The starting design was a 120-residue nanobody directed at the growth inhibitor PemK from Micromonosporaceae.

Target sequence: MIRGEVYEYTIGNLRARIVVVSANPYNPQRATFAVILGADVPTPKSPSLVPLAAGDPTRGTIDMTRLRPLTRENLGARIGRLTRTTLVAVDDALRTYLGL

Starting nanobody: QVQLQESGGGLVQAGGSLRLSCAASGSTSSILLRGWYRQAPGKEREFVAGILNKIMTLYADSVKGRFTISRDNDTVYLQMNSLKPEDTAVYYCAAKVPDPFRYGVLIVYWGQGTQVTVSS

This is the structural model for those sequences.
């Protein structure tokens, strides 16, 4: 499991797509993810929202305000990995949201 | 509401060690980030170390390899080793909680600060 990887994930009884934003190198399931809002969800301009681009493995918008610990039992199929450009935007959004 | 109580500051010689503690009480289950910031005279407050989602540690480049953040329940610790005079500052613990009413906003709770002085 690597930062920037996109997975299917189960939240309660709902399916979602998530991106790994930080990972524990000693235990892969001890990672933090952000939720990807579907392309059909209206999203305002915000420094905490990162739109996915054509080169990314899925469509939608990454929401840095929806950070969760990853639970392996809820983890589904690996979809792909963000482009480098999108991952830089995620890093910037994460630093801004968390005040680092 | 979150209340933070800091302890462990003091005077230490360069090369020495200190351990800071920060106990949290109140509505602690919603805390997204627990961390330490510091402010030296004439400078702005800067991030030192933090724990995201209770599991992922984060460090400023200036302290990597020397400082270790850890958590035991609602108490967060900062072990500061190999201290330098440049580490002299007031250290503040912080808890950042998503605001339930304002999208994308974190409410920040601060401790009162504890002085760390590193003599050469």
């Amino acid at each position: 499991m690597i930062r920037g990887e996109v997975y299917e994930y189960t939240i309660g009884n709902l399916r979602a797509r998530i991106v790994v934003v930080s990972a524990n190198p000693y235990n892969p399931q001890r990672a933090t993810f952000a939720v990807i809002l579907g392309a059909d969800v209206p999203t305002p301009k915000s420094p905490s929202l990162v739109p996915l681009a054509a080169g990314d493995p899925t469509r939608g918008t990454i929401d840095m305000t929806r950070l969760r610990p990853l639970t392996r039992e809820n983890l589904g199929a690996r979809i792909g990995r963000l482009t480098r450009t999108t991952l830089v935007a995620v890093d910037d959004a994460l630093r801004t949201y968390l005040g680092l | 509401q979150v209340q933070l109580q800091e302890s462990g500051g003091g005077l230490v010689q360069a090369g020495g060690s200190l351990r800071l503690s920060c106990a949290a009480s109140g509505s602690t289950s919603s805390i997204l980030l627990r961390g330490w910031y510091r402010q030296a005279p004439g400078k702005e407050r800067e991030f030192v170390a933090g724990i995201l989602n209770k599991i992922m540690t984060l460090y400023a480049d200036s302290v990597k390899g020397r400082f270790t953040i850890s958590r035991d329940n609602d108490t967060v610790y900062l072990q500061m080793n190999s201290l330098k005079p440049e580490d002299t500052a007031v250290y503040y613990c912080a808890a950042k909680v998503p605001d339930p009413f304002r999208y994308g906003v974190l409410i920040v709770y601060w401790g009162q600060g504890t002085q760390v002085t590193v003599s050469s």

Residues are numbered sequentially along each chain, not by an antibody scheme. All structures and binding effects described here are computational predictions, not measurements.

The nanobody gathered around the target's C-terminal end. Its Leu32 (CDR1), Leu52 (CDR2) and Leu106 (CDR3) converged on the helical target residue Leu98. Its Lys96 and framework Tyr37 hydrogen-bonded to the backbone of target Leu98 and Gly99, respectively, while framework Phe47 lay against target Leu100. CDR2 also reached target Ser22, Arg30 and Pro69, and CDR3 reached target Asp63. Each round modified the best design so far, and only improvements were carried forward.

The first round combined L32Y and L52Y, replacing two leucines that touched target Leu98. Our calculations indicated that the pair disfavored complex formation. No reliable pose emerged, perhaps because two aromatic rings crowded a space suited to leucines.

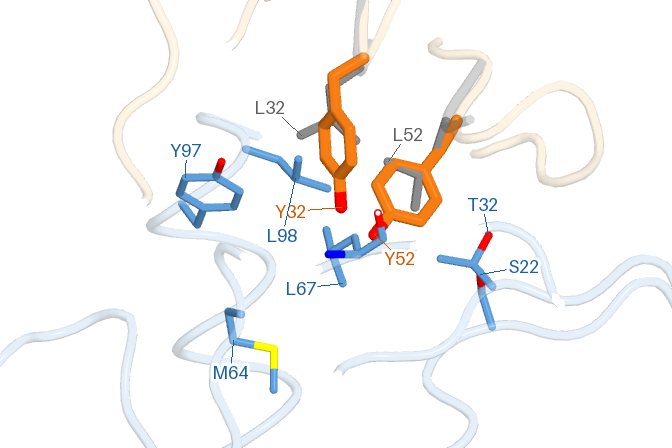
L32Y and L52Y overlaid on the earlier pose near target Tyr97 and Leu98, with old side chains gray, new ones orange and target residues blue. Here and below, any dashes link polar atoms that lie close in one sampled model; the text goes by what most predictions agree on, which may be fewer bonds.

Y103R next replaced the CDR3 tyrosine that hydrogen-bonded to target Asp63. Following this swap, predicted binding was essentially unaltered. Arginine could in principle pair with the aspartate, but the pose was too uncertain to show it.

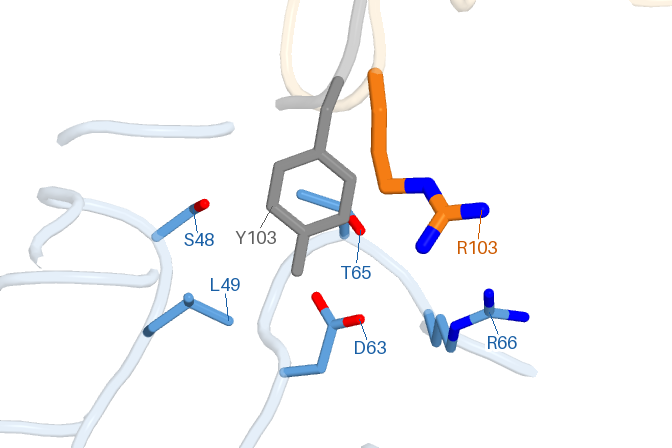
Y103R beside target Asp63, Thr65 and Arg66.

Round three joined Y103R to T57P and G104E. In the binder, Thr57 had no consistent contact, and Gly104 only grazed target Ser48, Thr65 and Tyr97. The mutant showed enhanced predicted binding and became the best design so far. Arg103 formed a salt bridge with target Asp63 and a hydrogen bond to Thr65, despite lying near the positively charged Arg66. Glu104 hydrogen-bonded to target Ser46 and Ser48, Pro57 met target Tyr26, and Lys96 gained a backbone bond to target Gly99. Since Y103R alone had been neutral, the gain presumably needed one or both companions.

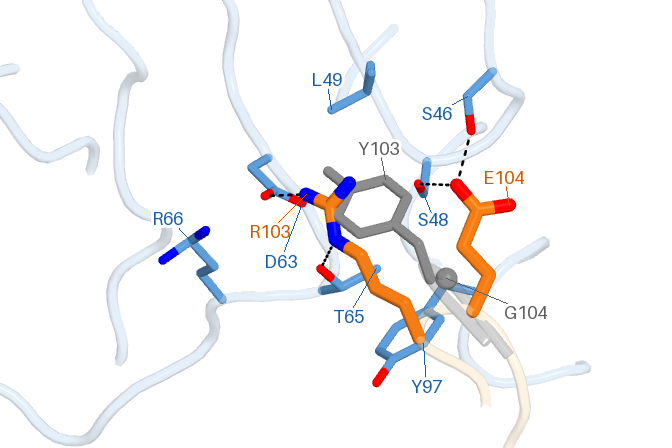
Y103R and G104E among target Ser46, Ser48, Asp63 and Thr65.

I55V then shortened a CDR2 residue resting against target Arg30. The calculations indicated that it was neutral toward complex formation. Valine kept that contact, suggesting that the missing methyl group mattered little, and binder Asn53 picked up contacts with target Arg68 and the Leu67 backbone.

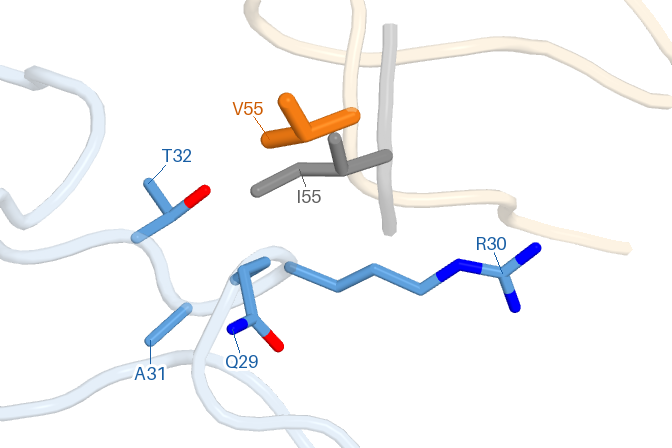
I55V next to target Arg30 and Ala31.

Round five paired L58F, at a leucine skimming target Leu98 and Leu100, with R103M, at the arginine bridged to target Asp63. Following these swaps, predicted binding was sharply reduced. The pose became uncertain. Methionine cannot form a salt bridge, a plausible cause, although the bulkier Phe58 may have contributed.

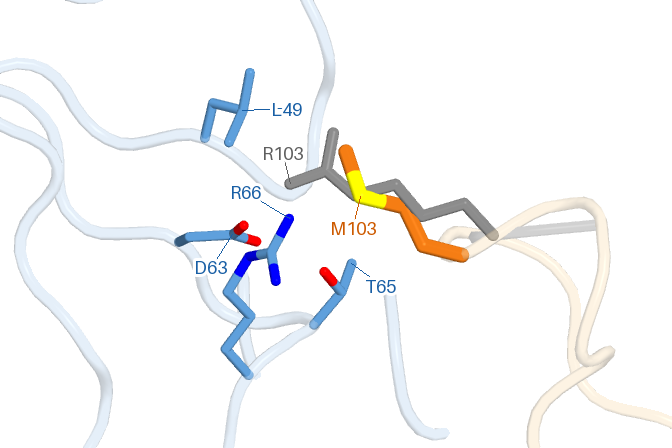
R103M near target Asp63 and Thr65.

I55S placed a small polar residue where isoleucine touched target Arg30. This mutant roughly preserved predicted binding. Serine still touched Arg30 and hydrogen-bonded to its backbone, while binder Lys96 lost its bond to target Gly99. The position evidently did not require a large hydrophobic group.

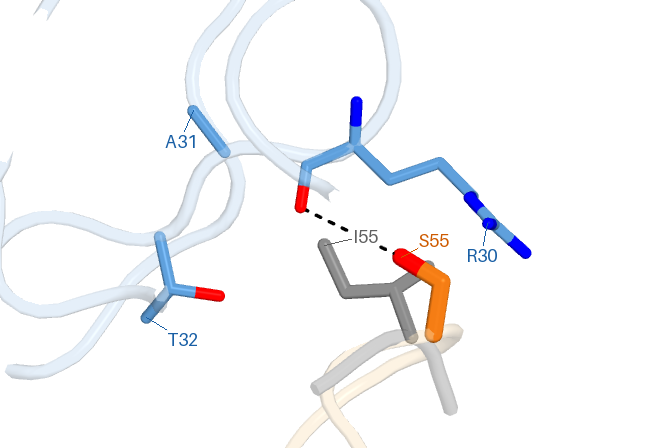
I55S beside target Arg30 and Ala31.

Round seven combined L33T, I55V and R103P, altering a light contact with target Leu98 and Leu100, the Arg30 contact and the Asp63 salt bridge. Our calculations indicated that the set strongly disfavored complex formation. No dependable pose was found. As I55V had been tolerated, suspicion fell on Thr33 and on Pro103, which removes the charge and constrains the loop.

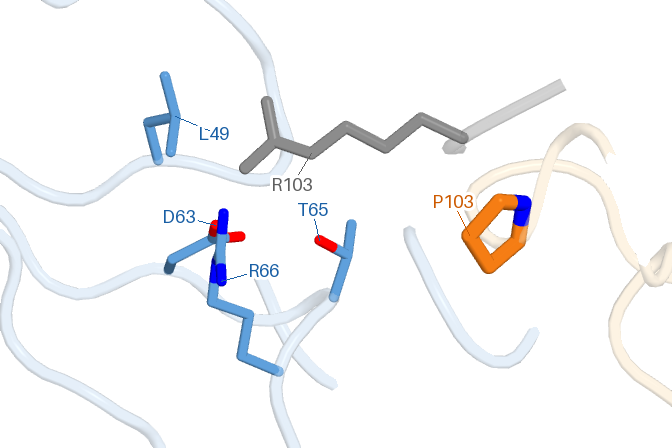
R103P superimposed on the earlier pose near target Asp63 and Thr65.

N53W, I55V and K96R came next. Asn53 had touched target Pro69, Ile55 had touched Arg30, and Lys96 had bonded to the backbone of target Leu98 and Gly99. Following the three swaps, modelled binding was greatly reduced. The binder could not be placed with confidence; tryptophan may have been too large, or arginine unable to reproduce the lysine's geometry.

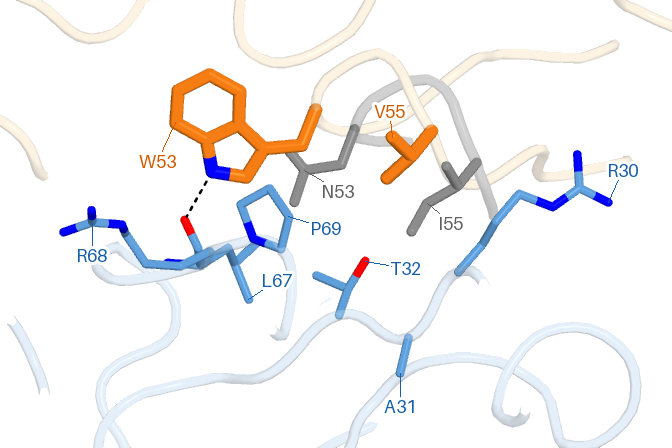
N53W and I55V near target Arg30, Leu67 and Pro69.

Round nine applied L32F, L52V and L58F to three leucines around target Leu98, of which Leu52 also reached target Leu67. The mutant's predicted binding was severely diminished. It had no convincing pose although all three replacements were hydrophobic, suggesting that shape mattered here as well as nonpolar character.

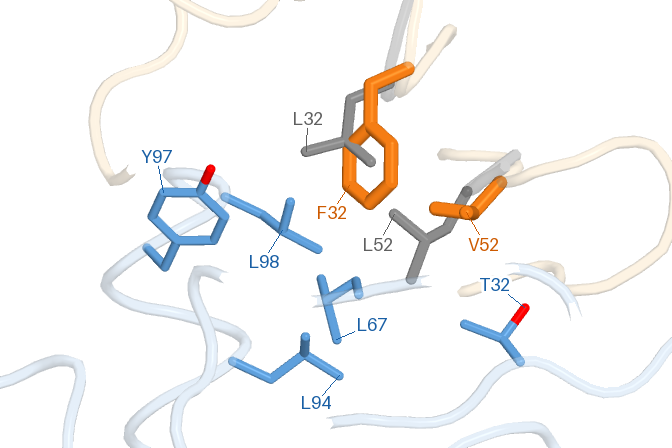
L32F and L52V laid onto the earlier pose around target Leu67, Tyr97 and Leu98.

N53L alone then replaced the asparagine lying against target Pro69. Our calculations indicated that it strongly favored complex formation, and it entered the best design so far. Leucine spread across target Thr32, Leu67, Arg68 and Pro69. These strand residues offer considerable nonpolar surface, which leucine probably buried better than a polar amide of similar size. Binder Arg103 also gained a hydrogen bond to target Ser48 and was no longer close to Arg66.

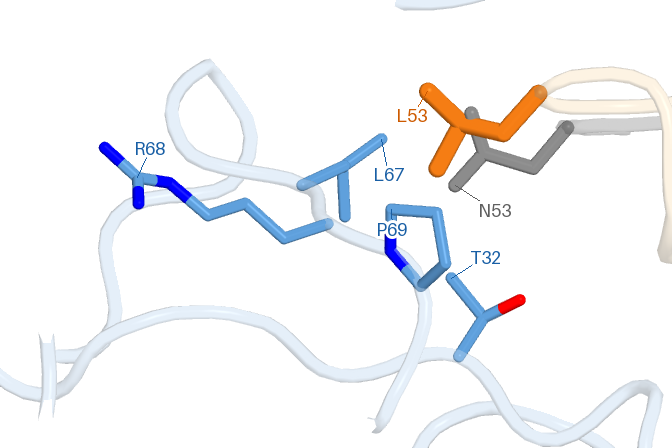
N53L against target Thr32, Leu67, Arg68 and Pro69.

Round eleven made L52Y, I55M and P57S in CDR2. The old residues touched, respectively, target Leu67 and Leu98, Arg30 and Pro69, and, faintly, Tyr26 and Arg30. Following these swaps, predicted binding fell steeply. The pose was unresolved. Tyr52 may again have caused crowding, but it was never tested alone.

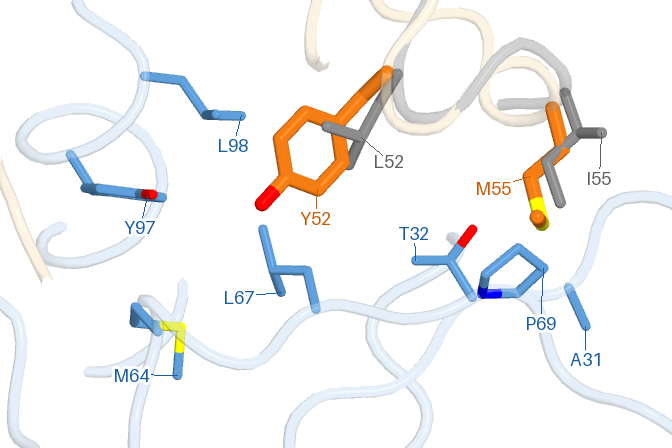
L52Y and I55M overlaid on the earlier pose near target Leu67, Pro69 and Leu98.

L53R and R103Q together altered the leucine covering target Leu67 and Pro69 and the arginine paired with target Asp63. The mutant showed greatly diminished binding in the model. No trustworthy pose remained. Either swap could account for this, since one put positive charge on a nonpolar patch beside target Arg68 and the other removed the salt bridge.

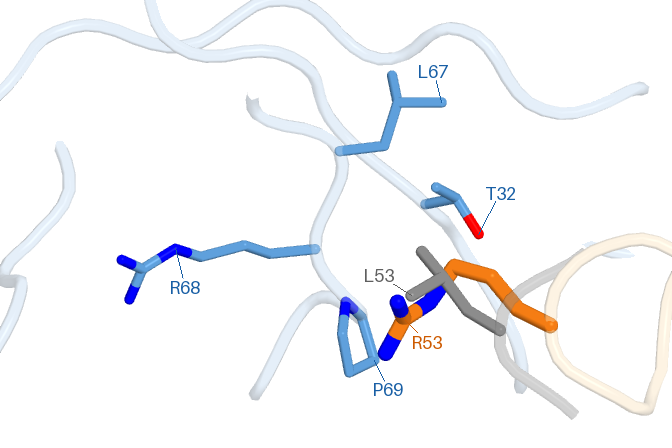
L53R facing target Leu67, Arg68 and Pro69.

Round thirteen comprised L53G, I55A and L106D, at two CDR2 residues flanking target Pro69 and a CDR3 leucine against target Tyr97 and Leu98. The calculations indicated that these swaps heavily disfavored complex formation. The binder's placement was uncertain, probably because it had lost nonpolar surface and presented a carboxylate to a hydrophobic patch.

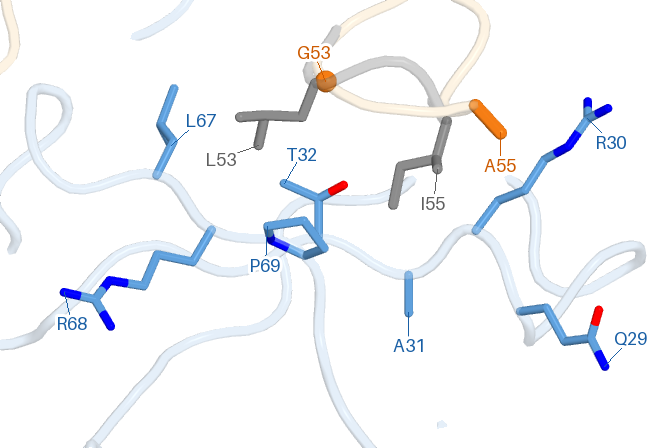
L53G and I55A laid onto the earlier pose near target Arg30, Leu67 and Pro69.

L32Y, L33P and L52G then changed three leucines bordering target Leu98, with Leu33 in only slight contact. Following this combination, predicted binding was much reduced. No pose was well supported. Added bulk at 32, a constrained backbone at 33 and a cavity at 52 were all possible causes.

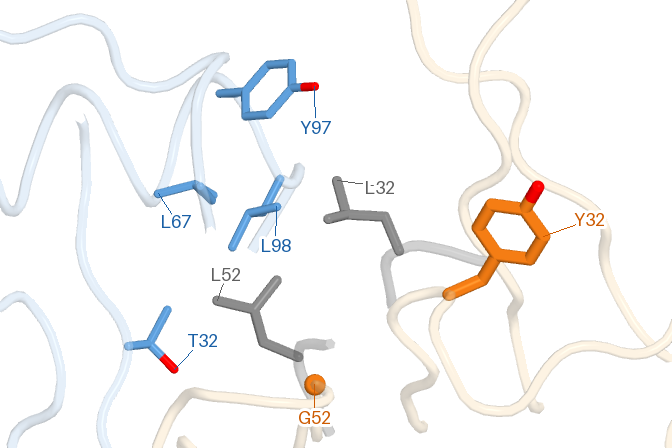
L32Y and L52G superimposed on the earlier pose by target Tyr97 and Leu98.

Round fifteen paired L32V, at the contact with target Tyr97 and Leu98, with I55L, at the contact with target Arg30 and Pro69. The mutant's predicted binding was diminished. Leu55 kept both partners, whereas Val32 lost Tyr97 and merely brushed Leu98, making the shorter valine the likelier cause. Binder Arg103 and Glu104 also lost their bonds to target Ser48, and Arg103 was again near Arg66.

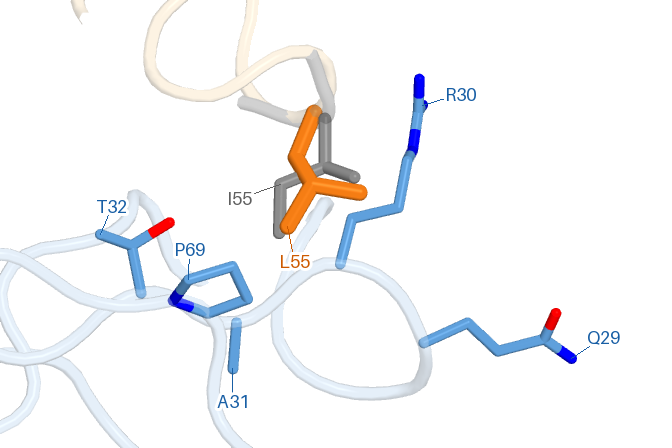
I55L between target Arg30 and Pro69.

L33Q was next combined with I55V, changing the marginal contact with target Leu98 and Leu100 and the residue against Arg30 and Pro69. Our calculations indicated that the pair strongly disfavored complex formation. No reliable pose was obtained. Because I55V had been neutral in an earlier background, Gln33 was the main suspect. The sparse target contacts of Leu33 do not explain so large a loss; it may support the binder's own loops.

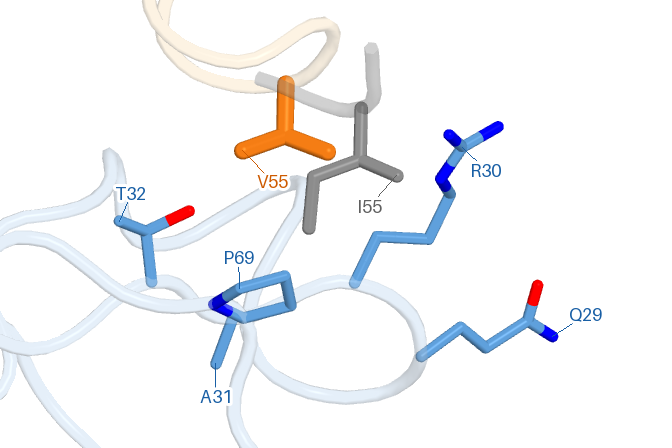
I55V near target Arg30 and Pro69.

Round seventeen combined M56L, at a methionine touching target Ser22, with E104G, which reverted the glutamate bonded to target Ser46 and Ser48. Following these swaps, predicted binding was enhanced, and both were kept. Leu56 retained Ser22 and added target Tyr26, whose ring suits a nonpolar partner. Gly104 made only faint contacts, and binder Arg103 lost its bond to target Ser48 and lay near Arg66. The glutamate's hydrogen bonds thus appeared dispensable, though neither swap could be credited alone.

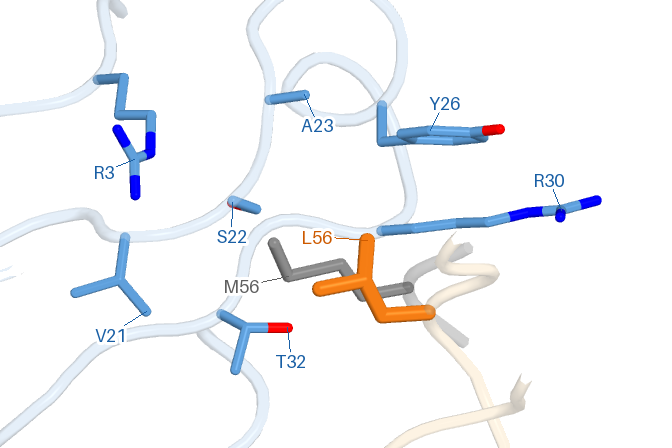
M56L beside target Ser22 and Tyr26.

This design was the best overall. It carried N53L, M56L, T57P and Y103R, had a confidently modelled interface, and was predicted to bind far better than the starting nanobody.

Final nanobody: QVQLQESGGGLVQAGGSLRLSCAASGSTSSILLRGWYRQAPGKEREFVAGILLKILPLYADSVKGRFTISRDNDTVYLQMNSLKPEDTAVYYCAAKVPDPFRRGVLIVYWGQGTQVTVSS

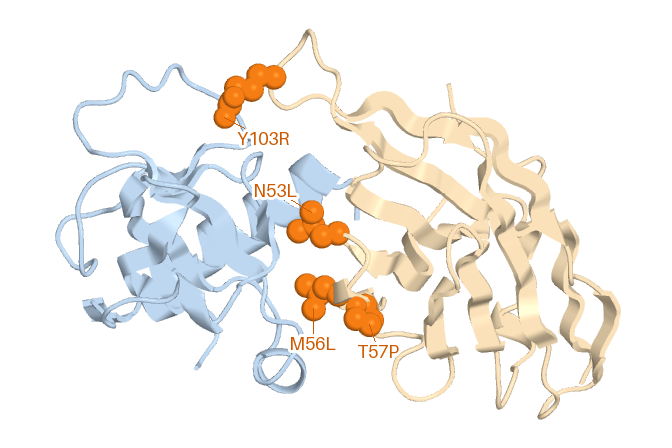
The final complex, with the target pale blue, the binder pale orange and side chains differing from the start as orange spheres.

The predictions favored a binder that surrounds target Tyr97 and Leu98 with leucines at 32, 52 and 106, keeps Phe47 against target Leu100, and bonds to the neighboring backbone through Tyr37 and Lys96. The clearest single gain came from leucine at 53, covering target Leu67, Arg68 and Pro69. Leu56 and Pro57 against target Tyr26, and Arg103 paired with target Asp63, were favored as parts of combinations. Binder position 55 tolerated smaller residues, and 104 needed no side chain. The models argued against resizing the leucines around target Leu98, replacing binder Leu33, putting bulk, charge or glycine at 53, introducing an acid at 106, or neutralizing Arg103, although each of these cautions rested on swaps made together.